Nanobody design against a Comamonas DUF4279 domain-containing protein

The target is a DUF4279 domain-containing protein from Comamonas, and the sequence used here may be a single domain of it.

Target sequence: MQFDDDYPSCLETYATLRIFSEKLSAAEIAVALGLSATESFSRGDFFGSKGRIRRHSGWLLSTQGLVTSRDGRRHLAWLLDRLRNKAEGLESLRKSGADLDISCYYLSVGQGGPIMSSEQMLELGQLGLDVWWDVYFDSDI

Its site is formed mostly by beta strands, with a few adjoining loops. The strands expose aromatic and aliphatic side chains, including F20, F41, L60, Y105, L107, W132 and Y136, among charged ones such as E12, R18, R54, D101 and D134. The binder is a nanobody of 113 residues.

Starting design: EVQLVESGGGVVQPGGSLRLSCVASRIVFEFAGFAWYRQTPGNQRDWLATIPSNGRTFYADSVKGRFTVSRDNAKNTVYLQMNSLRPEDTALYYCRDLYLRYWGQGTLVTVSS

Backbone model:
Amino acid sequence: MQFDDDYPSCLETYATLRIFSEKLSAAEIAVALGLSATESFSRGDFFGSKGRIRRHSGWLLSTQGLVTSRDGRRHLAWLLDRLRNKAEGLESLRKSGADLDISCYYLSVGQGGPIMSSEQMLELGQLGLDVWWDVYFDSDI
Amino acid sequence: EVQLVESGGGVVQPGGSLRLSCVASRIVFEFAGFAWYRQTPGNQRDWLATIPSNGRTFYADSVKGRFTVSRDNAKNTVYLQMNSLRPEDTALYYCRDLYLRYWGQGTLVTVSS
Repeated sequence: MQFDDDYPSCLETYATLRIFSEKLSAAEIAVALGLSATESFSRGDFFGSKGRIRRHSGWLLSTQGLVTSRDGRRHLAWLLDRLRNKAEGLESLRKSGADLDISCYYLSVGQGGPIMSSEQMLELGQLGLDVWWDVYFDSDI
Repeated sequence: EVQLVESGGGVVQPGGSLRLSCVASRIVFEFAGFAWYRQTPGNQRDWLATIPSNGRTFYADSVKGRFTVSRDNAKNTVYLQMNSLRPEDTALYYCRDLYLRYWGQGTLVTVSS
């Protein structure tokens, strides 16, 4: 796949596989996938200054800070390189009641949006992964 | 199940300021995005400001320069600082989770002399 890392319609983009579970720990999610998260926490963990307790686990695999590109296809490629052999693990997590998607942050210069390849759309569909486009426009241009 | 609770509304004179708070529970706050809306009777909710999990801020033209959205991840709280308030800012103010699309109950702001 040919990428345009300096895609002129984009100021910033990144993609995150997000998995949230009321039943499984972050460690159990990692075992089910055979992957390490970029960020995770488990149900029952304390968090914040007031000693709150997390009601669910989070397991995130994000390109933010790891992939430098204005082409959303490179961010999706990074995730798909790690996920294409994980369909059974993903389905197991869905059957356990976990919430899964890919969130794509995208900041446009004011005109134009993300590019997706048909090959990547097919792979995401085969993995059962919805993509949520979190799109913003920079009004300072 | 996500719960969003707005507070900080009240009665204020034109030119005054208020700071609204939205406390989120049962959500992975640091990885969530939030937006503020307002609604007058008989009208749709109007978008005002958004703060994604990465902390950038986006504003509607009608409030740009007067309102500031911010977040404190340690307190699971989103704020809306409203300065130079005008009578047309009188509305019920809501916060909303962007991903799961939950709404708060709203907090009333009245700007009148």

Every structure and binding outcome described here is computed, not measured. Residues are numbered sequentially along each chain, without an antibody numbering scheme. All replacements are in the binder, and each variant is compared with the parent, meaning the best design up to that point.

Variant 1. F58W+Y99G changes two binder loops. In CDR2, F58 rests against target L107 and Y136. In CDR3, Y99 lies against target R18, D101 and W132 and hydrogen bonds to D101. The predicted effect is strongly negative, and the variant has no reliable placement on the target. Tryptophan may be too bulky for the space at 58, while glycine removes every side-chain contact at 99. Either could be responsible.

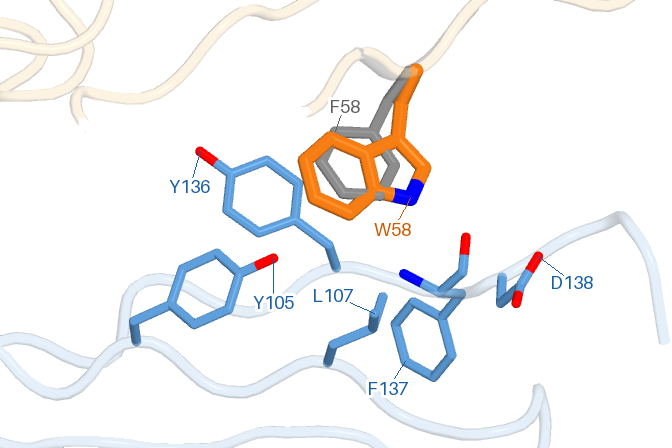
F58W laid onto the parent's pose near target Y105, L107 and Y136, with the old side chain gray, the new one orange and target residues blue. Each close-up shows one of several predicted models, with close polar atoms joined by dashes; the text follows the consensus of the predictions, so the two can differ.

Variant 2. I27V shortens a CDR1 side chain that only grazes target H56. The predicted effect is neutral. V27 makes no lasting contact, binder A74 gains a backbone hydrogen bond to target R52, and binder R26 no longer sits near the like charge of target R55. The lost methyl group probably contributes little, and the parent stays.

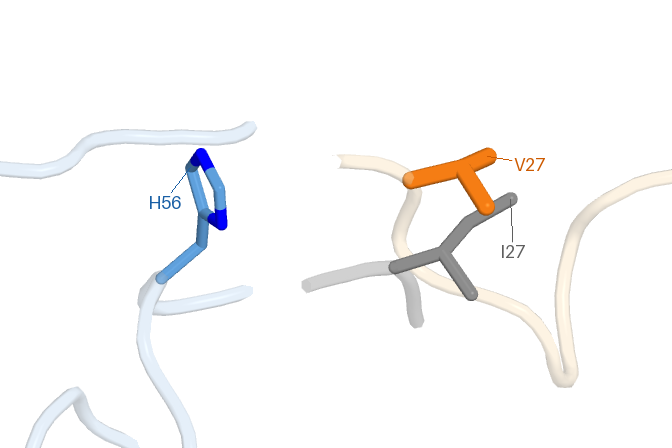
I27V beside target H56.

Variant 3. L98D puts a carboxylate in CDR3, where leucine leans on target W132. The prediction is essentially unchanged, so the replacement is not kept. D98 still touches W132 and forms a salt bridge with target R18, but it also approaches negatively charged target D134. Binder Y99 gives up its W132 contact and its hydrogen bond to D101, reaching target F20 and the backbone of target D99 instead. These gains and losses seem to cancel.

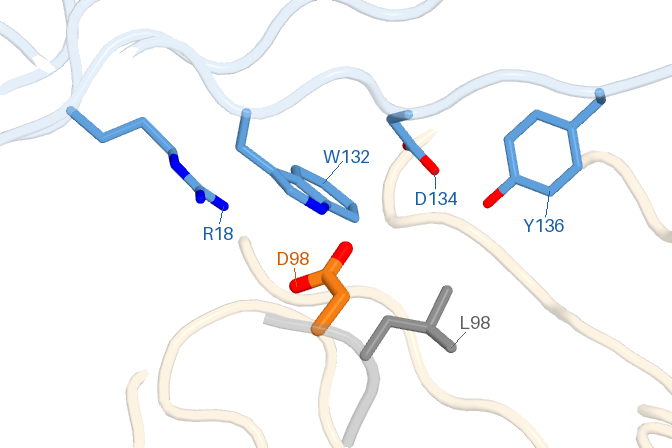
L98D with target R18, W132, D134 and Y136.

Variant 4. L98P replaces the same leucine, still against target W132, with a ring that restricts the backbone. Again the predicted effect is neutral and the parent stands. P98 only brushes W132, and binder Y99 loses its packing against target D101. Together with L98D, this suggests that the interface depends little on a leucine at 98.

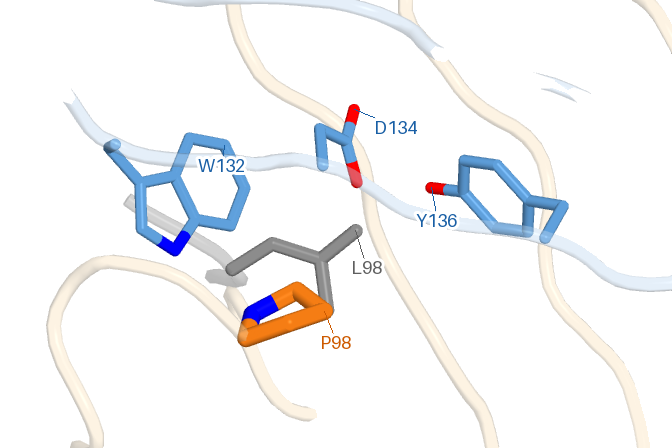
L98P near target W132, D134 and Y136.

Variant 5. I27L+P52I alters the CDR1 residue that grazes target H56 and the CDR2 proline that sits against target Y105 and Y136. A large negative effect is predicted, with no dependable binding pose. Proline both shapes a loop and fits well against aromatic rings, and isoleucine may do neither here. Since position 27 tolerates valine, P52I is the likelier cause, although it is not tested alone.

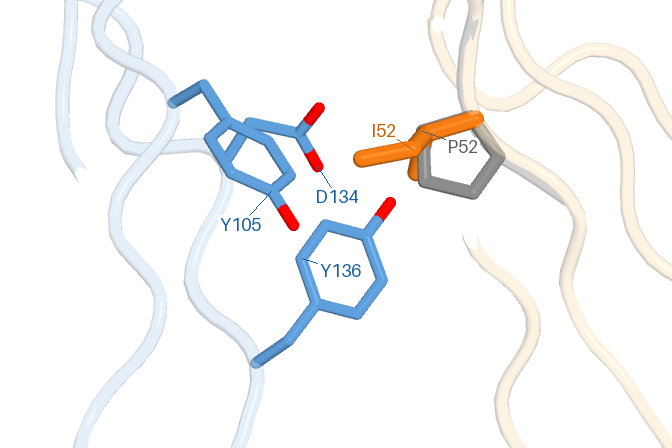
P52I laid onto the parent's pose, with target Y105, D134 and Y136.

Variant 6. G33S+Y99R adds a side chain at CDR1 position 33, where glycine has no regular contact, and replaces the tyrosine that touches target R18, D101 and W132. The predicted effect is positive, and this variant becomes the parent. S33 hydrogen bonds to target D134. R99 forms salt bridges with target D99 and D101 and keeps the packing on W132, though it lies near the positive charge of target R18. Binder F31 also gains contact with target F20 and a backbone hydrogen bond to R18. Both new side chains offer hydrogen bond donors to acidic groups, which plausibly explains the gain, but their shares cannot be separated.

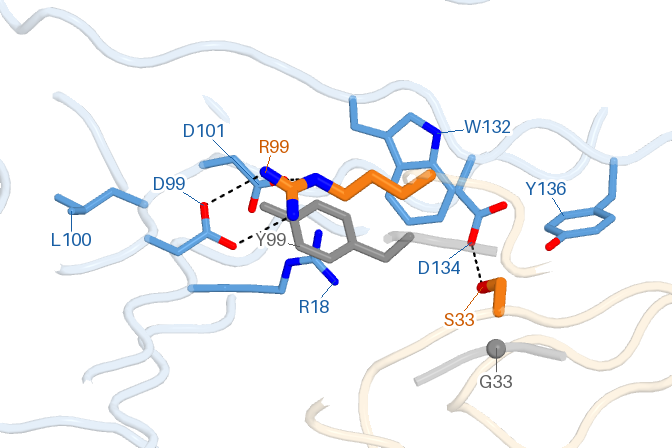
Y99R and G33S with target R18, D99, D101, W132 and D134.

Variant 7. A32S+S33P changes adjacent CDR1 residues: A32, which has no consistent target contact, and S33, which hydrogen bonds to target D134. Here the predicted effect is negative. S32 finds no partner either, and P33 lies against target W132 without the hydrogen bond. Nonpolar contact may be a poor substitute for that bond, though either replacement could also disturb the loop.

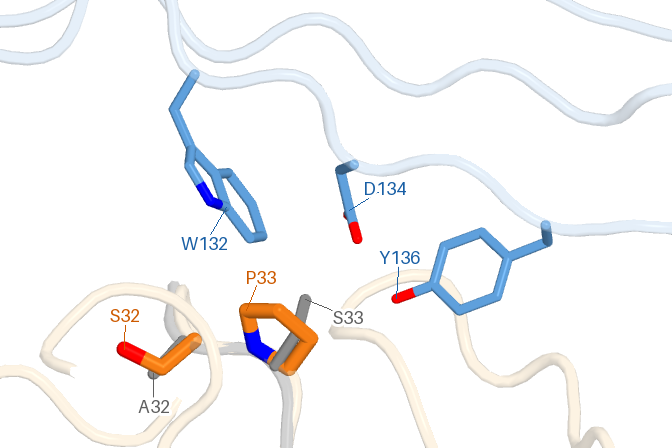
S33P and A32S near target W132, D134 and Y136.

Variant 8. E30Q+S33Y replaces two polar contacts in CDR1, the salt bridge from E30 to target R54 and the hydrogen bond from S33 to target D134. The predicted effect is sharply negative, leaving the nanobody without a trustworthy pose. Glutamine lacks the charge for a salt bridge, and tyrosine carries its hydroxyl on a much larger frame than serine does. Lost attraction, crowding or both could account for the result.

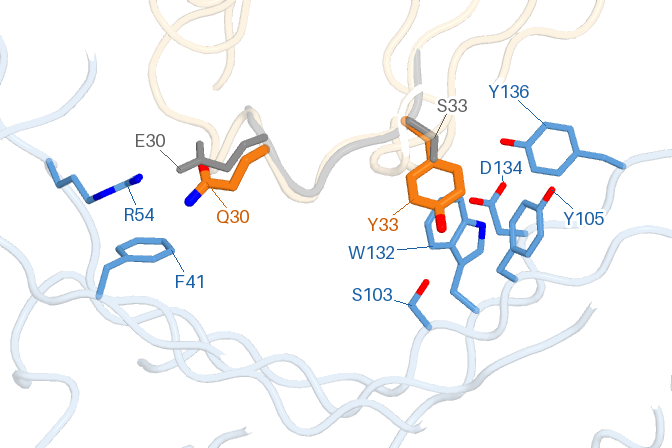
S33Y and E30Q laid onto the parent's pose, with target F41, R54, W132, D134 and Y136.

Variant 9. F31Y+R99I involves CDR1 and CDR3. F31 touches target F20, E39, F41 and L60 and makes a backbone hydrogen bond to R18, while R99 pairs with target D99 and D101 and rests on W132. For this pair the predicted effect is strongly negative. Y31 gains a hydrogen bond to E39 but loses F20 and the bond to R18, and I99 retains only W132. Leaving the two aspartates without a partner is a plausible cost, though the changes at 31 may matter too.

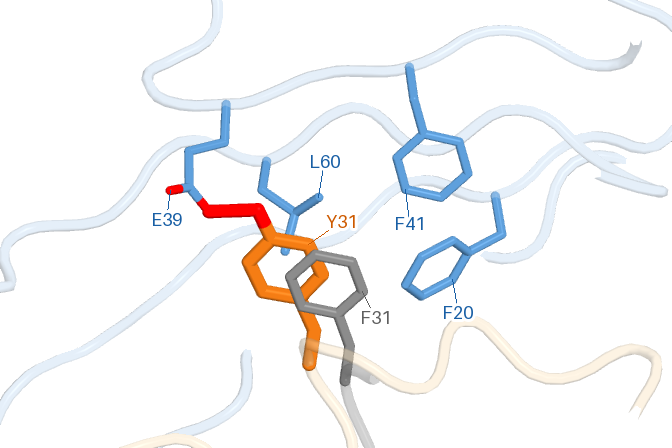
F31Y with target F20, E39, F41 and L60.

Variant 10. V28I+S33A enlarges a CDR1 valine that touches target F20 and H56 and removes the hydroxyl that bonds to target D134. The predicted effect comes out negative. I28 has the same partners as the valine, while A33 makes only faint contact with target W132, D134 and Y136. As with proline at 33, the missing hydrogen bond is a likely reason.

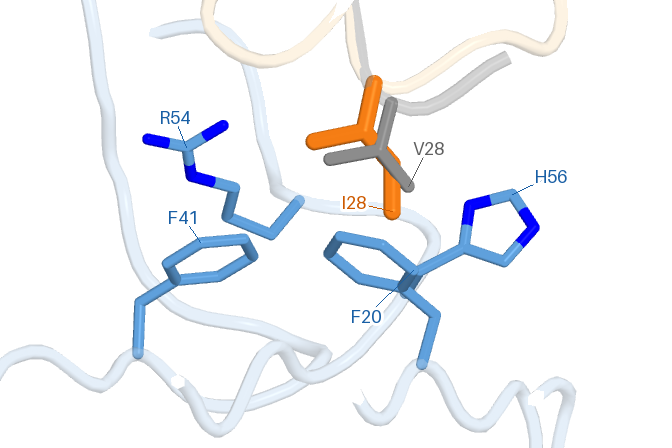
V28I with target F20, F41, R54 and H56.

Variant 11. V28I+F31N again enlarges the valine beside target F20 and H56, this time while replacing the phenylalanine that contacts target F20, E39, F41 and L60. A positive effect is predicted, and both replacements pass into the parent. I28 now packs against target F20, F41, G58 and L60, taking over much of the surface that F31 covered. N31 hydrogen bonds to target R18 and touches R18 and L60. Binder I27 gains a backbone hydrogen bond to target H56, and CDR2 adds contacts with target Y105 and L107. Because I28 does not reach this far in variant 10, the smaller residue at 31 probably makes room for it, so the two may work as a pair.

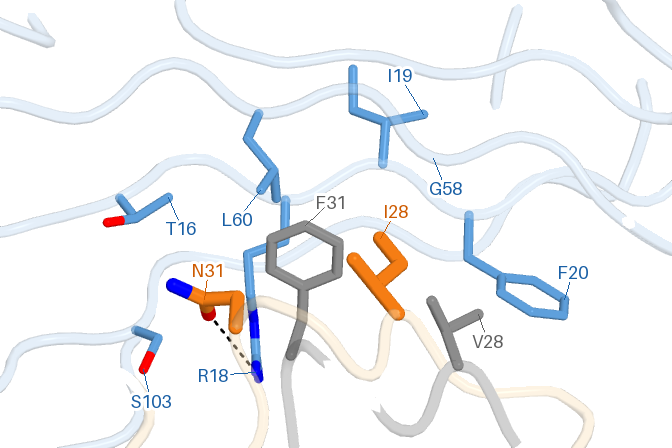
F31N and V28I with target R18, F20, G58 and L60.

Variant 12. R56E+F58R rearranges the charges of CDR2. R56 forms a salt bridge with target E12 and touches L107, and F58 lies against target L107 and Y136. The predicted effect is negative by a wide margin, and no convincing pose emerges. Glutamate would face the like charge of E12, and arginine would bring a charge onto a largely nonpolar patch. Both are plausible penalties.

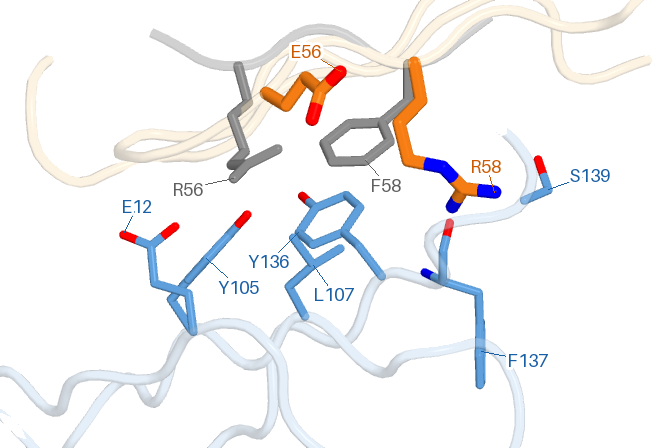
F58R and R56E laid onto the parent's pose, with target E12, Y105, L107 and Y136.

Variant 13. L100G removes a CDR3 side chain that has no sustained contact with the target. The predicted effect is positive, so the parent now carries G100. The glycine has no lasting target contact either, and the contacts do not explain the gain. Extra backbone freedom next to binder R99 is one untested possibility.

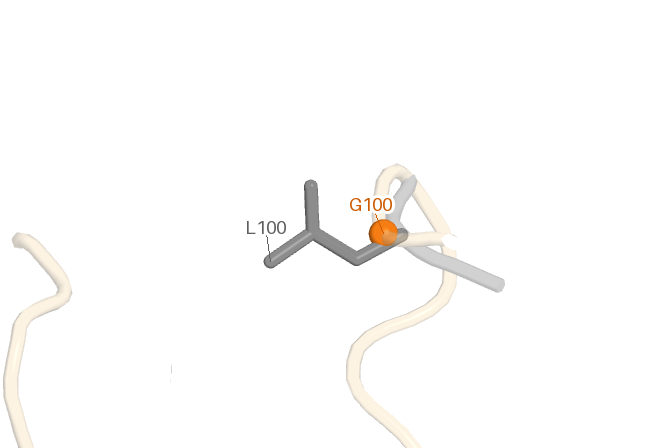
L100G, with no target residue close enough to be drawn.

Variant 14. I28L+R56Q changes the isoleucine seated against target F20, F41, G58 and L60 and the arginine that pairs with target E12 and touches L107. The result is a large negative predicted effect. L28 keeps F20 and F41 and reaches target R18, but loses G58 and L60. Q56 hydrogen bonds to target E12 and Y105, without the salt bridge or the L107 contact. New contacts elsewhere, including a salt bridge from binder K64 to target D140, do not compensate. The altered branching at 28, the lost charge at 56 or both may be the cause.

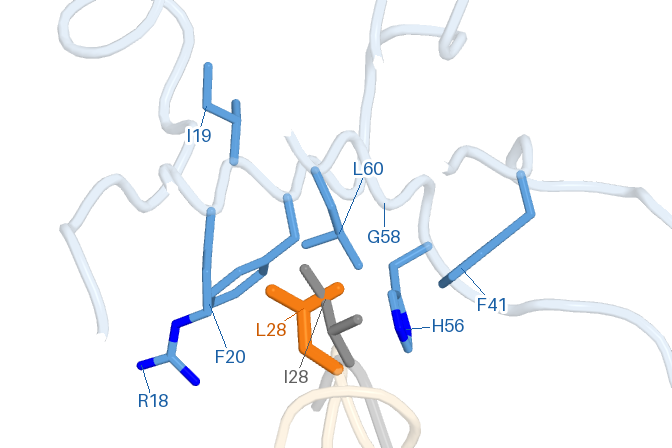
I28L with target R18, F20, F41, G58 and L60.

Variant 15. S33L+S53T enlarges two serines. In this parent S33 hydrogen bonds to both target D134 and Y136, while S53 in CDR2 makes only slight contact with target Y14. The predicted effect is markedly negative, and the complex has no well-defined pose. Leucine cannot make either hydrogen bond and may crowd the site. That fits the other replacements of S33, although a cost from T53 cannot be excluded.

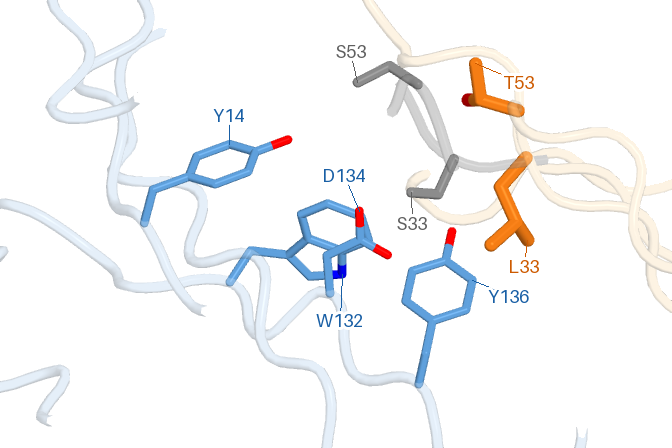
S33L and S53T laid onto the parent's pose, with target Y14, W132, D134 and Y136.

Variant 16. F58V puts a small branched side chain in place of the CDR2 ring that covers target L107 and Y136. The predicted effect is strongly negative, with no credible pose. As a single replacement, it shows directly that the predicted interface depends on position 58. Valine probably cannot span the two target residues. The variants carrying tryptophan or arginine here also lose their pose, which is consistent with a need for phenylalanine's size and shape, though each has a second replacement.

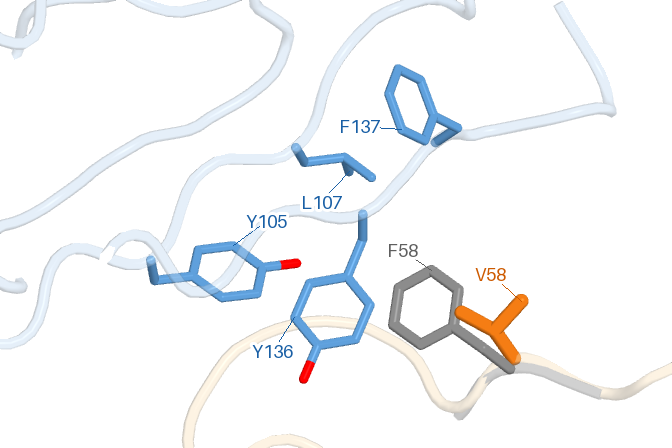
F58V laid onto the parent's pose, with target Y105, L107, Y136 and F137.

The best design overall is variant 13, which carries V28I+F31N+G33S+Y99R+L100G relative to the start. Its predicted binding is far better than the starting design's, and its interface is modelled with confidence.

Final design: EVQLVESGGGVVQPGGSLRLSCVASRIIFENASFAWYRQTPGNQRDWLATIPSNGRTFYADSVKGRFTVSRDNAKNTVYLQMNSLRPEDTALYYCRDLRGRYWGQGTLVTVSS

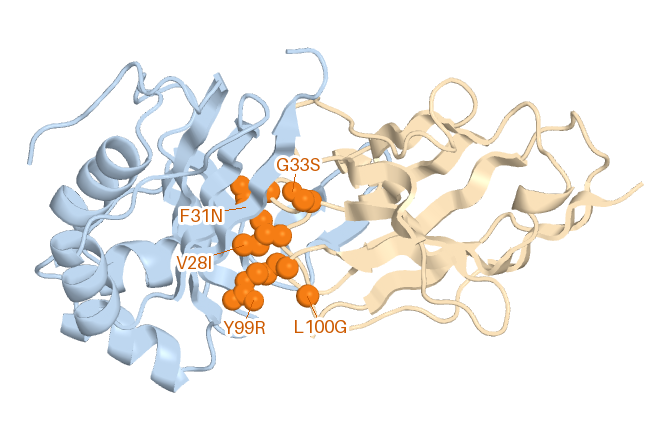
The whole final complex, with the target pale blue, the binder pale orange and the side chains that differ from the start as orange spheres.

The predictions favor a binder that covers two nonpolar patches on this target and matches the charges around them. On the patch formed by target Y105, L107 and Y136, they favor phenylalanine at binder position 58, the best-supported requirement, with proline at 52 alongside. On the patch formed by target F20, F41 and L60, they favor isoleucine at binder 28 together with a small polar asparagine at 31, which bonds to target R18.

Among the polar contacts, the favored binder residues are serine at 33 for target D134 and Y136, arginine at 99 for target D101 and the neighboring W132, arginine at 56 for target E12, and glutamate at 30 for target R54. These preferences come from paired replacements and are less certain individually. Glycine is favored over leucine at binder 100 for reasons the contacts do not reveal, while 27 and 98 tolerate the single replacements tried.

The predictions argue against shrinking binder F58, making position 33 bulky or nonpolar, and removing the charges at 30, 56 or 99. They also caution against judging a replacement by one new bond, since aspartate at binder 98 gains a salt bridge with no predicted benefit.